# Shaping a minibinder for methionine–tRNA ligase

The binder covers a patch of methionine–tRNA ligase built from short strands and their connecting loops. One loop carries basic residues and serines, while the neighbouring surface offers phenylalanine, methionine and leucine side chains.

Target sequence: MEENEELIDIEDFRKISIKTGKVLECEKVEKSRSLLRIVVDLGDEKRQIISSIYPSYKPDEMVGKILIVLANLKKAKFMGLESQGMLLAVDDQDTLSLLTTDRVVSSGLKVS

Starting binder, 77 residues: SKKEKEREYKEAKKALKEAKESGDPKKQQEAMQLARAFLDKYYGLEIPEELVKKPDGIFEEIEQSLSALYLFTPNPQ

Computed backbone of the complex, before any changes:
């Protein structure tokens, strides 16, 4: 547990929308060496997310992945690119790994 | 390291806020250099040359972009 962690109530967790998302499109951001532009299917909508996971993940391997998406972030803009959401990941110095489901499931499922 | 990235993020963000509030051209240039260095080092992202001039609102736009990238993308380094 980090020294600055605060405990939360379950009601705080319920404010967060986390969903499964299926990657539909992925391409490297032209003016960046680390950013990918990723379009995910969240079930009833598509979402564009910008993520700094290149070259740990390359565009060709991304399409079709089921990922865990934080879906209720405010929209952000980066040099003319829009992003709304975050792909959840872990990083242990040597490996950046995106979160996924243990079993194959559809997109658009709410994580609890 | 994640600690080094966080320190550099906080330094660039502080410099951008101070440059915006002061209006001092020297502080504005220094803040842009820090922000440019951070974005290039961690994301390989270049700021267009037109934006490095001192147009209204550029420092707030750069600060917001820096914050969104740092806070809402994975930090692989």
């Amino acid at each position: 547990m980090e020294e600055n962690e605060e405990l939360i109530d379950i009601e705080d967790f319920r404010k967060i929308s986390i969903k499964t998302g299926k990657v539909l499109e992925c391409e490297k951001v032209e003016k960046s060496r680390s950013l990918l532009r990723i379009v995910v299917d969240l079930g009833d909508e598509k979402r564009q997310i910008i993520s700094s996971i290149y070259p740990s993940y390359k565009p060709d391997e991304m399409v079709g992945k089921i990922l865990i998406v934080l879906a209720n972030l405010k929209k952000a803009k980066f040099m003319g690119l829009e992003s709304q959401g975050m792909l959840l990941a872990v990083d242990d110095q040597d490996t950046l790994s995106l979160l996924t489901t243990d079993r194959v499931v559809s997109s658009g499922l709410k994580v609890s | 390291s994640k600690k080094e990235k966080e320190r550099e993020y906080k330094e660039a963000k502080k410099a951008l806020k101070e440059a915006k509030e002061s209006g001092d051209p020297k502080k504005q240039q220094e803040a842009m250099q820090l922000a440019r260095a951070f974005l290039d080092k961690y994301y390989g992202l270049e700021i267009p040359e037109e934006l490095v001039k001192k147009p209204d609102g550029i420092f707030e736009e750069i600060e917001q972009s820096l914050s969104a990238l740092y806070l809402f993308t994975p930090n692989p380094q």

Every effect here comes from comparing predicted interfaces, so structures and outcomes alike are computed rather than measured. Each step mutates the parent sequence, meaning the best binder so far. Mutations are always in the binder, and target residues are identified as such.

## The loops and chain ends

Q: Ile47, in a binder loop, rests against target Met79. What does leucine in place of Ile47 do?

A: It is expected to hurt, so Ile47 stays. Leucine only grazes target Met79, suggesting that branching matters even between side chains of equal size.

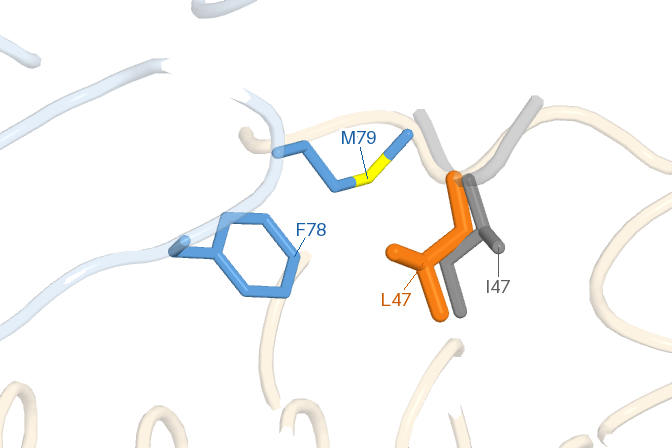
Leucine (orange) in place of Ile47 (gray), with target Phe78 and Met79 in blue. In every panel, a dashed line is a polar contact in that particular model; the discussion ignores those that don't recur across predictions.

Q: Leu45 lightly brushes target Lys31, Ser32 and Met79, and Pro76 lies on target Leu96. What about asparagine in place of Leu45 with lysine in place of Pro76?

A: The pair is expected to hurt badly and is dropped. No reliable binding arrangement emerges. Both mutations trade nonpolar side chains for polar ones, and either could be responsible.

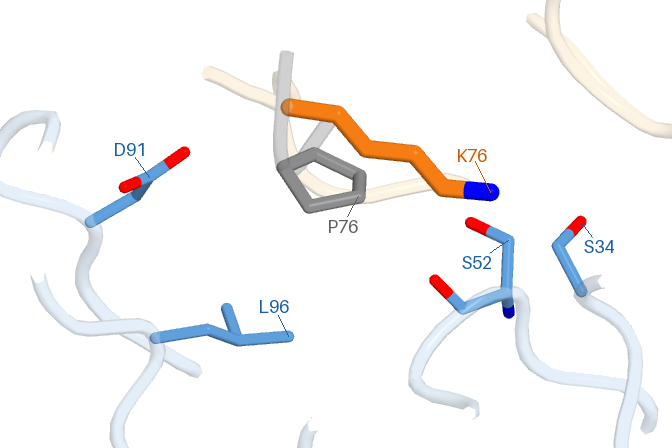
Lysine in place of Pro76, overlaid on the earlier pose, with target Asp91 and Leu96.

Q: Lys2, in the first helix, just reaches target Asp91. How does serine in place of Lys2 fare?

A: Little change is expected, and Lys2 remains. Serine makes no lasting target contact, so the original one probably contributes little.

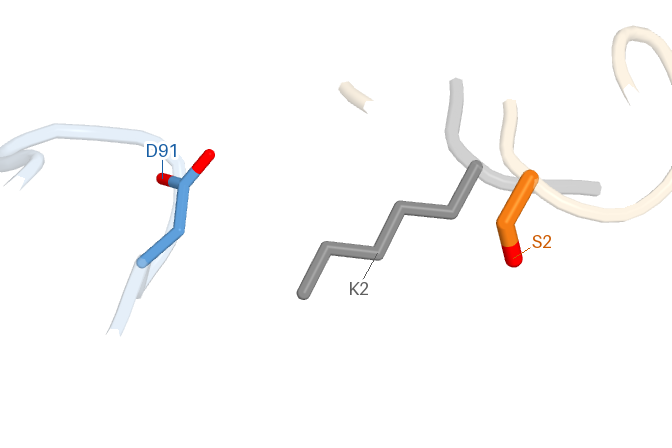
Serine in place of Lys2, with target Asp91.

Q: Tyr43 meets target Leu35 and Ser52, and its backbone hydrogen-bonds to target Ser32 and Ser34. Ile47 lies on target Met79, and Leu71 grazes target Met86. What follows from phenylalanine in place of Tyr43, tyrosine in place of Ile47 and arginine in place of Leu71?

A: Together they are expected to hurt, and none is kept. The binder's placement becomes uncertain, leaving no contacts to explain the result.

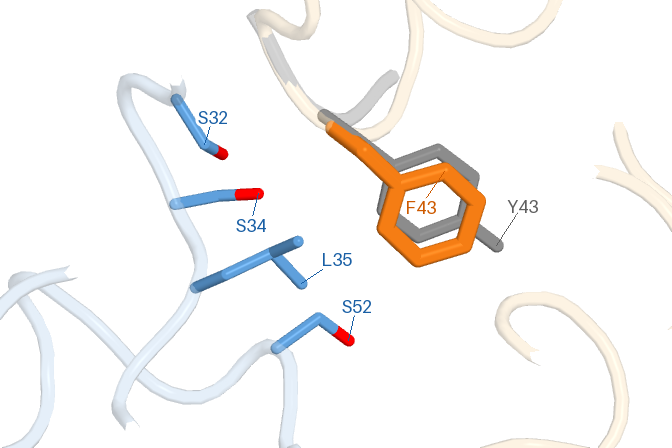
Phenylalanine in place of Tyr43, with target Ser32, Ser34, Leu35 and Ser52.

## The fourth helix and the stretch before it

Q: Phe72, in the fourth helix, leans on target Leu73. What does tyrosine in place of Phe72 do?

A: This step is expected to help, and Tyr72 enters the parent sequence. The ring retains target Leu73 and also reaches target Ala76. The added hydroxyl may suit a partly exposed site.

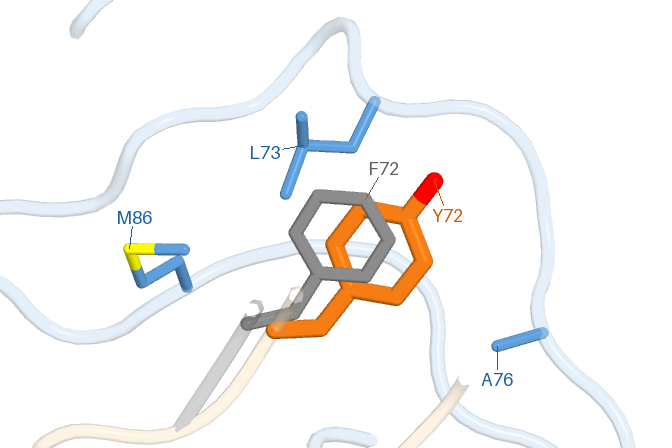
Tyrosine in place of Phe72, with target Leu73, Ala76 and Met86.

Q: The binder's Pro55 sits in a loop with no stable target contact. What comes of lysine in place of Pro55?

A: The mutation is expected to hurt and is set aside. Lysine also stays clear of the target. Elsewhere, binder Glu46 loses its salt bridge to target Arg33, and binder Tyr43 leaves target Leu35 while gaining backbone hydrogen bonds. The effect may be indirect, through loop flexibility.

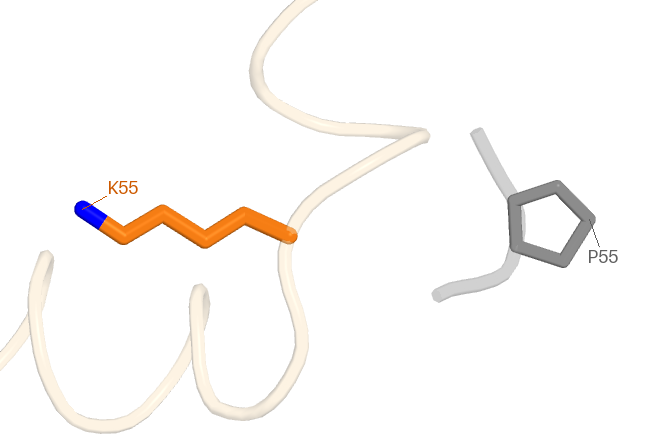
Lysine in place of Pro55, with the old binder overlaid on the new pose.

Q: Tyr72 touches target Leu73 and Ala76. What about arginine in place of Tyr72?

A: The effect is expected to be neutral, so tyrosine stays. Arginine still lies against target Leu73 and hydrogen-bonds to the backbone of target Lys74. A long side chain with a polar tip seems able to stand in for the ring.

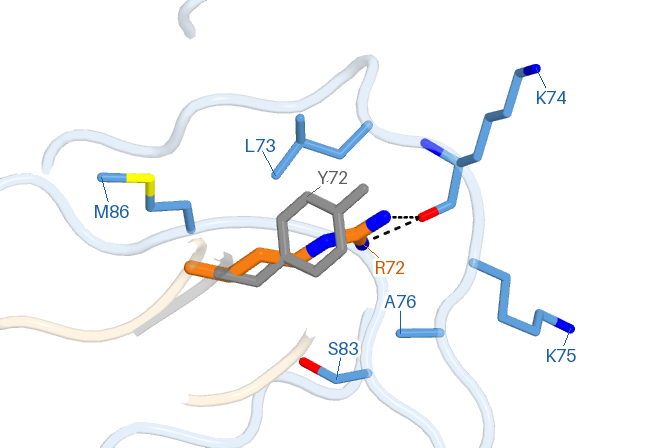
Arginine in place of Tyr72, with target Leu73, Lys74 and Ala76.

Q: Asp40, in the second helix, holds target Arg33 by a salt bridge and a backbone hydrogen bond. Ala68 sits against target Phe78. How does glycine in place of Asp40 fare with aspartate in place of Ala68?

A: This combination is expected to hurt severely and is discarded. The model finds no dependable pose. Removing a charge pair and putting a charge against a nonpolar ring are both plausible causes.

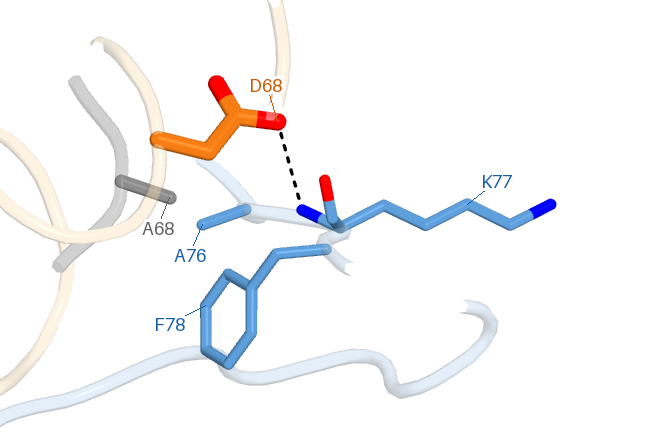
Aspartate in place of Ala68, with target Ala76, Lys77 and Phe78.

## The target's basic loop and nearby strands

Q: Glu46 lies against target Arg33, forming a salt bridge, and shares a backbone hydrogen bond with target Lys31. Thr73 touches target Ile50. What happens with tyrosine in place of Glu46 and arginine in place of Thr73?

A: They are expected to hurt greatly, and the parent sequence stands. Tyr46 keeps only the backbone bond. Arg73 hydrogen-bonds to target Ser83 and the backbones of target Ile50 and Gly85. These bonds apparently cannot repay the lost charge pair or the cost of accommodating arginine.

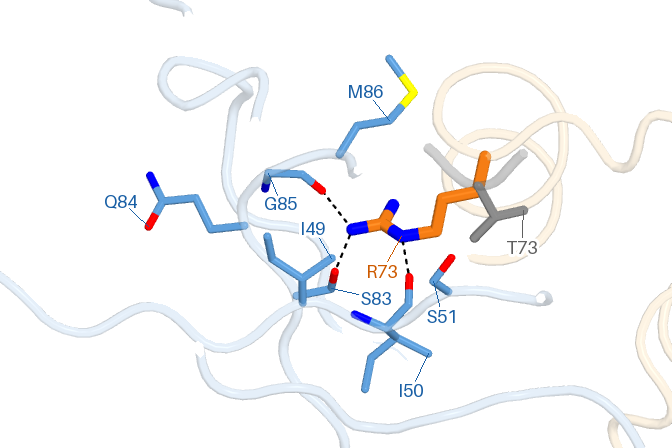
Arginine in place of Thr73, with target Ile50, Ser83 and Gly85.

Q: Glu46 pairs with target Arg33, Leu71 skims target Met86, and Gln77 rests on target Asp91. What about lysine in place of both Glu46 and Leu71, plus methionine in place of Gln77?

A: The trio is expected to hurt a great deal and is not kept. All three new side chains make only glancing contact. Reversing the charge beside the target's basic Lys31 and Arg33 is a likely contributor, though it is not tested alone.

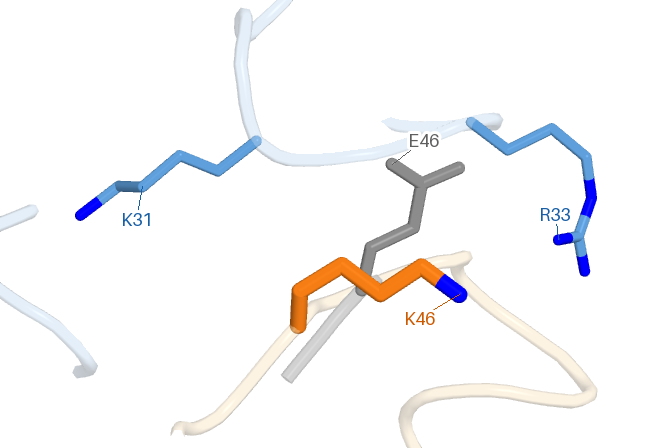
Lysine in place of Glu46, with target Lys31 and Arg33.

## Around target Phe78

Q: Ser65, in the fourth helix, lightly touches target Phe78 and Met79. What does isoleucine in place of Ser65 do?

A: Isoleucine is expected to hurt, so serine remains. It settles against target Phe78, but binder Glu46 loses its salt bridge and binder Glu61 its hydrogen bond to the backbone of target Met79. The extra bulk may disturb the wider fit.

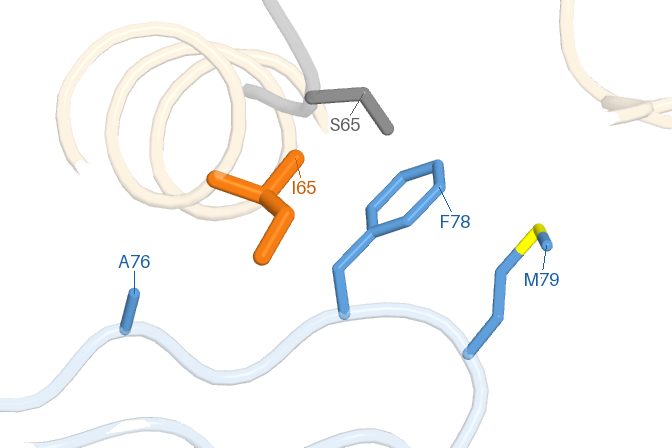
Isoleucine in place of Ser65, with target Ala76, Phe78 and Met79.

Q: Tyr42 grazes target Ser34 and Ser52, Thr73 contacts target Ile50, and Pro76 now just reaches target Asp91. What follows from phenylalanine in place of Tyr42, leucine in place of Thr73 and threonine in place of Pro76?

A: The set is expected to help, and all three join the parent sequence. Binder Leu73 spans target Ile50, Ser51 and Phe78, while Phe42 and Thr76 remain peripheral. Binder Ser65 gains a hydrogen bond to the backbone of target Met79. Leucine's broader nonpolar contact may explain the gain, but its share cannot be separated.

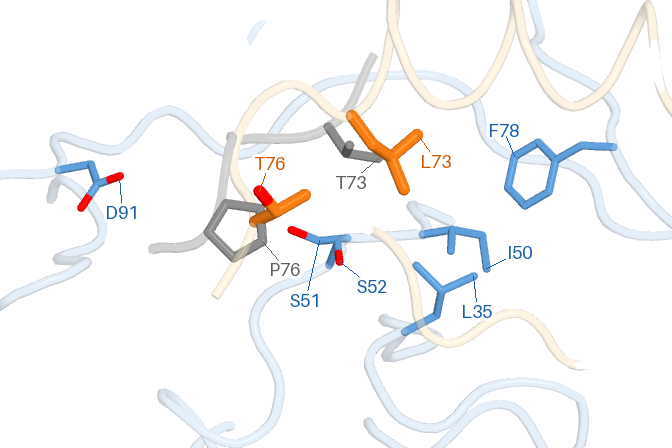
Leucine in place of Thr73 and threonine in place of Pro76, with target Ile50, Ser51, Phe78 and Asp91.

Q: Binder Leu73 covers target Ile50, Ser51 and Phe78, and Asn75 touches target Leu96. How does phenylalanine in place of both Leu73 and Asn75 fare?

A: This is expected to hurt sharply, and neither is retained. Phe73 contacts target Ser52, Ile53 and Leu96 instead, while Phe75 meets target Ala89, Asp91 and Leu96. Binder Ser65 loses its hold on target Met79. Perhaps a ring is too large for the space leucine fills.

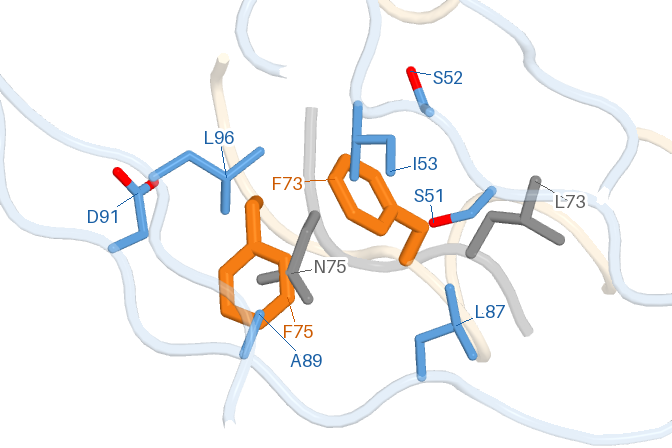
Phenylalanine in place of Leu73 and Asn75, with target Ser52, Ile53, Ala89 and Leu96.

Q: Ser65 now engages target Phe78 and Met79, and Tyr72 lies on target Leu73 and Ala76. What about isoleucine in place of Ser65 with valine in place of Tyr72?

A: The pair is expected to hurt badly and is dropped. The binder shifts and loses both salt bridges to target Arg33. Ile65 keeps only target Phe78, and Val72 meets target Ser51. Valine may be too short for tyrosine's site, although Ile65 is already unfavourable alone in an earlier parent sequence.

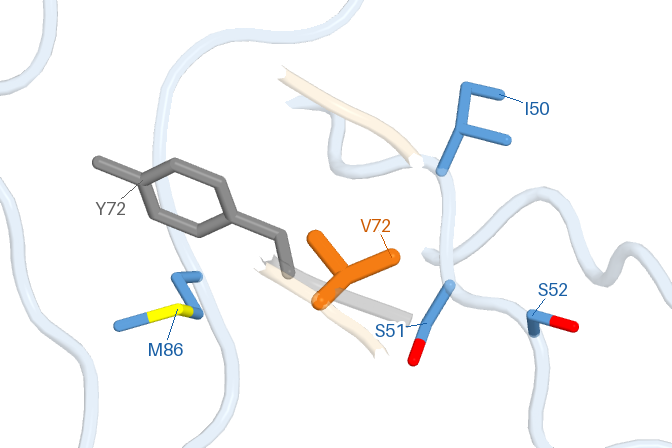
Valine in place of Tyr72, with the old binder overlaid on the new pose, near target Ile50, Ser51 and Ser52.

## Across the second and fourth helices

Q: Asp40 grips target Arg33, while Leu71 scarcely meets target Met86. What comes of proline in place of Asp40 and tyrosine in place of Leu71?

A: These mutations are expected to hurt severely, leaving the parent sequence unchanged. No trustworthy pose results. Proline removes the charge and may distort the helix, but tyrosine could also contribute.

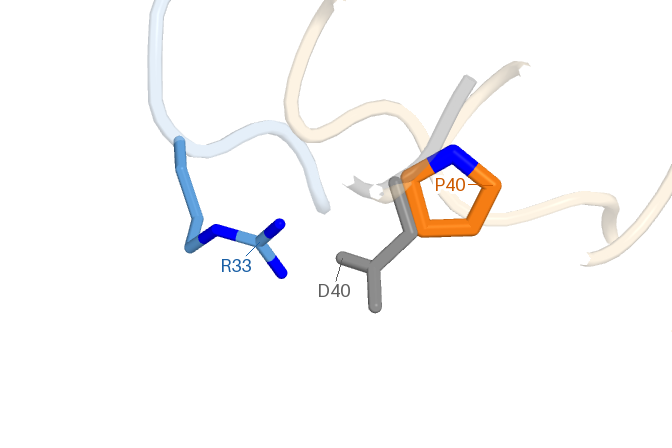
Proline in place of Asp40, with target Arg33.

Q: Neither Leu39 nor Pro55 of the binder contacts the target consistently. What happens with isoleucine in place of Leu39 and lysine in place of Pro55?

A: Together they are expected to help, and both are carried forward. Neither new residue engages the target, though binder Tyr43 regains target Leu35 and binder Glu46 loses its backbone bond to target Lys31. The contacts do not explain the gain. Since Lys55 alone is unfavourable earlier, context seems to matter.

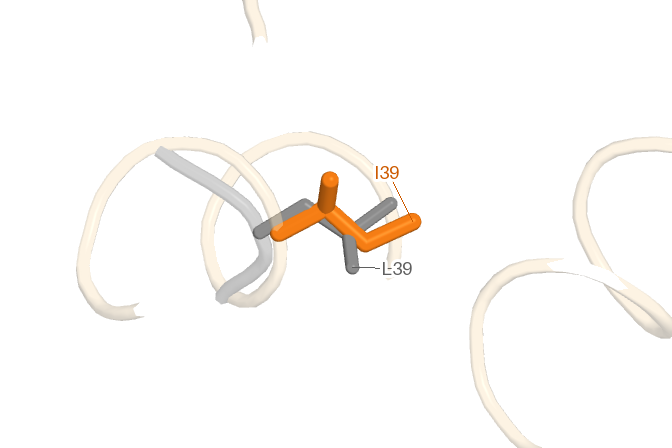
Isoleucine in place of Leu39, with no target residue close enough to show.

Q: Ile47 touches target Met79, Leu69 target Phe78, and Tyr72 target Leu73 and Ala76. What about arginine in place of Ile47, isoleucine in place of Leu69 and aspartate in place of Tyr72?

A: This step is expected to hurt greatly and is rejected. The binder cannot be placed with confidence. Two new charges at largely nonpolar contacts are a plausible cause, and aspartate lacks the reach of the arginine tolerated at position 72.

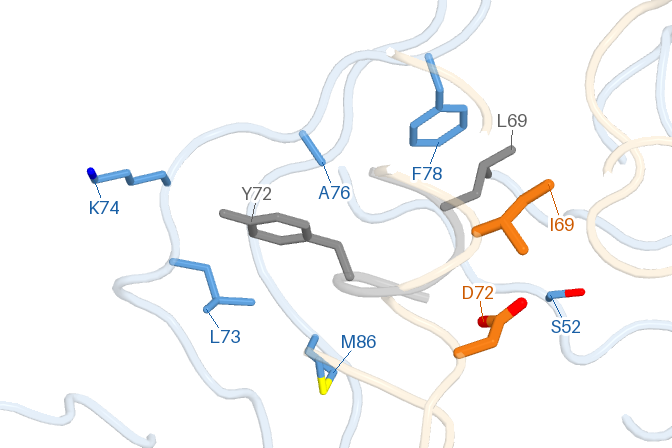
Aspartate in place of Tyr72 and isoleucine in place of Leu69, overlaid on the earlier pose, with target Leu73, Ala76 and Phe78.

## The whole interface

The best design is predicted to be far better than the start, with a confidently modelled interface. Its new residues are Ile39, Phe42, Lys55, Tyr72, Leu73 and Thr76.

Final sequence: SKKEKEREYKEAKKALKEAKESGDPKKQQEAMQLARAFIDKFYGLEIPEELVKKKDGIFEEIEQSLSALYLYLPNTQ

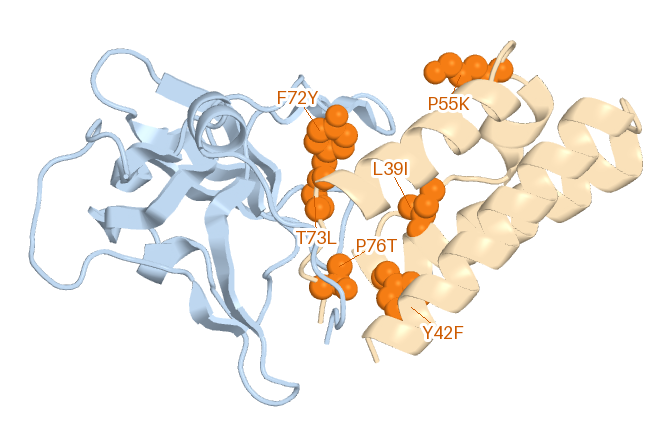
The final complex, with the target pale blue, the binder pale orange and changed side chains as orange spheres.

The predictions favor acidic residues facing the target's basic loop. Binder Asp40 pairs with target Arg33, supported by backbone hydrogen bonds from binder Tyr43 and Gly44. Glu46 also seems worth keeping, since several setbacks involve losing its salt bridge.

Around target Phe78 and Met79, they favor closely fitted binder side chains: isoleucine at 47 and a small serine at 65, alongside Ala68 and Leu69. Position 72 does best with a long, polar-tipped side chain that reaches target Leu73, and the best design has a medium-sized nonpolar residue at 73.

They argue against leucine at 47 and isoleucine at 65. With less certainty, because these mutations come in groups, they also disfavor removing the acids at 40 and 46, charging 47 or 68, shortening 72, and putting arginine or phenylalanine at 73.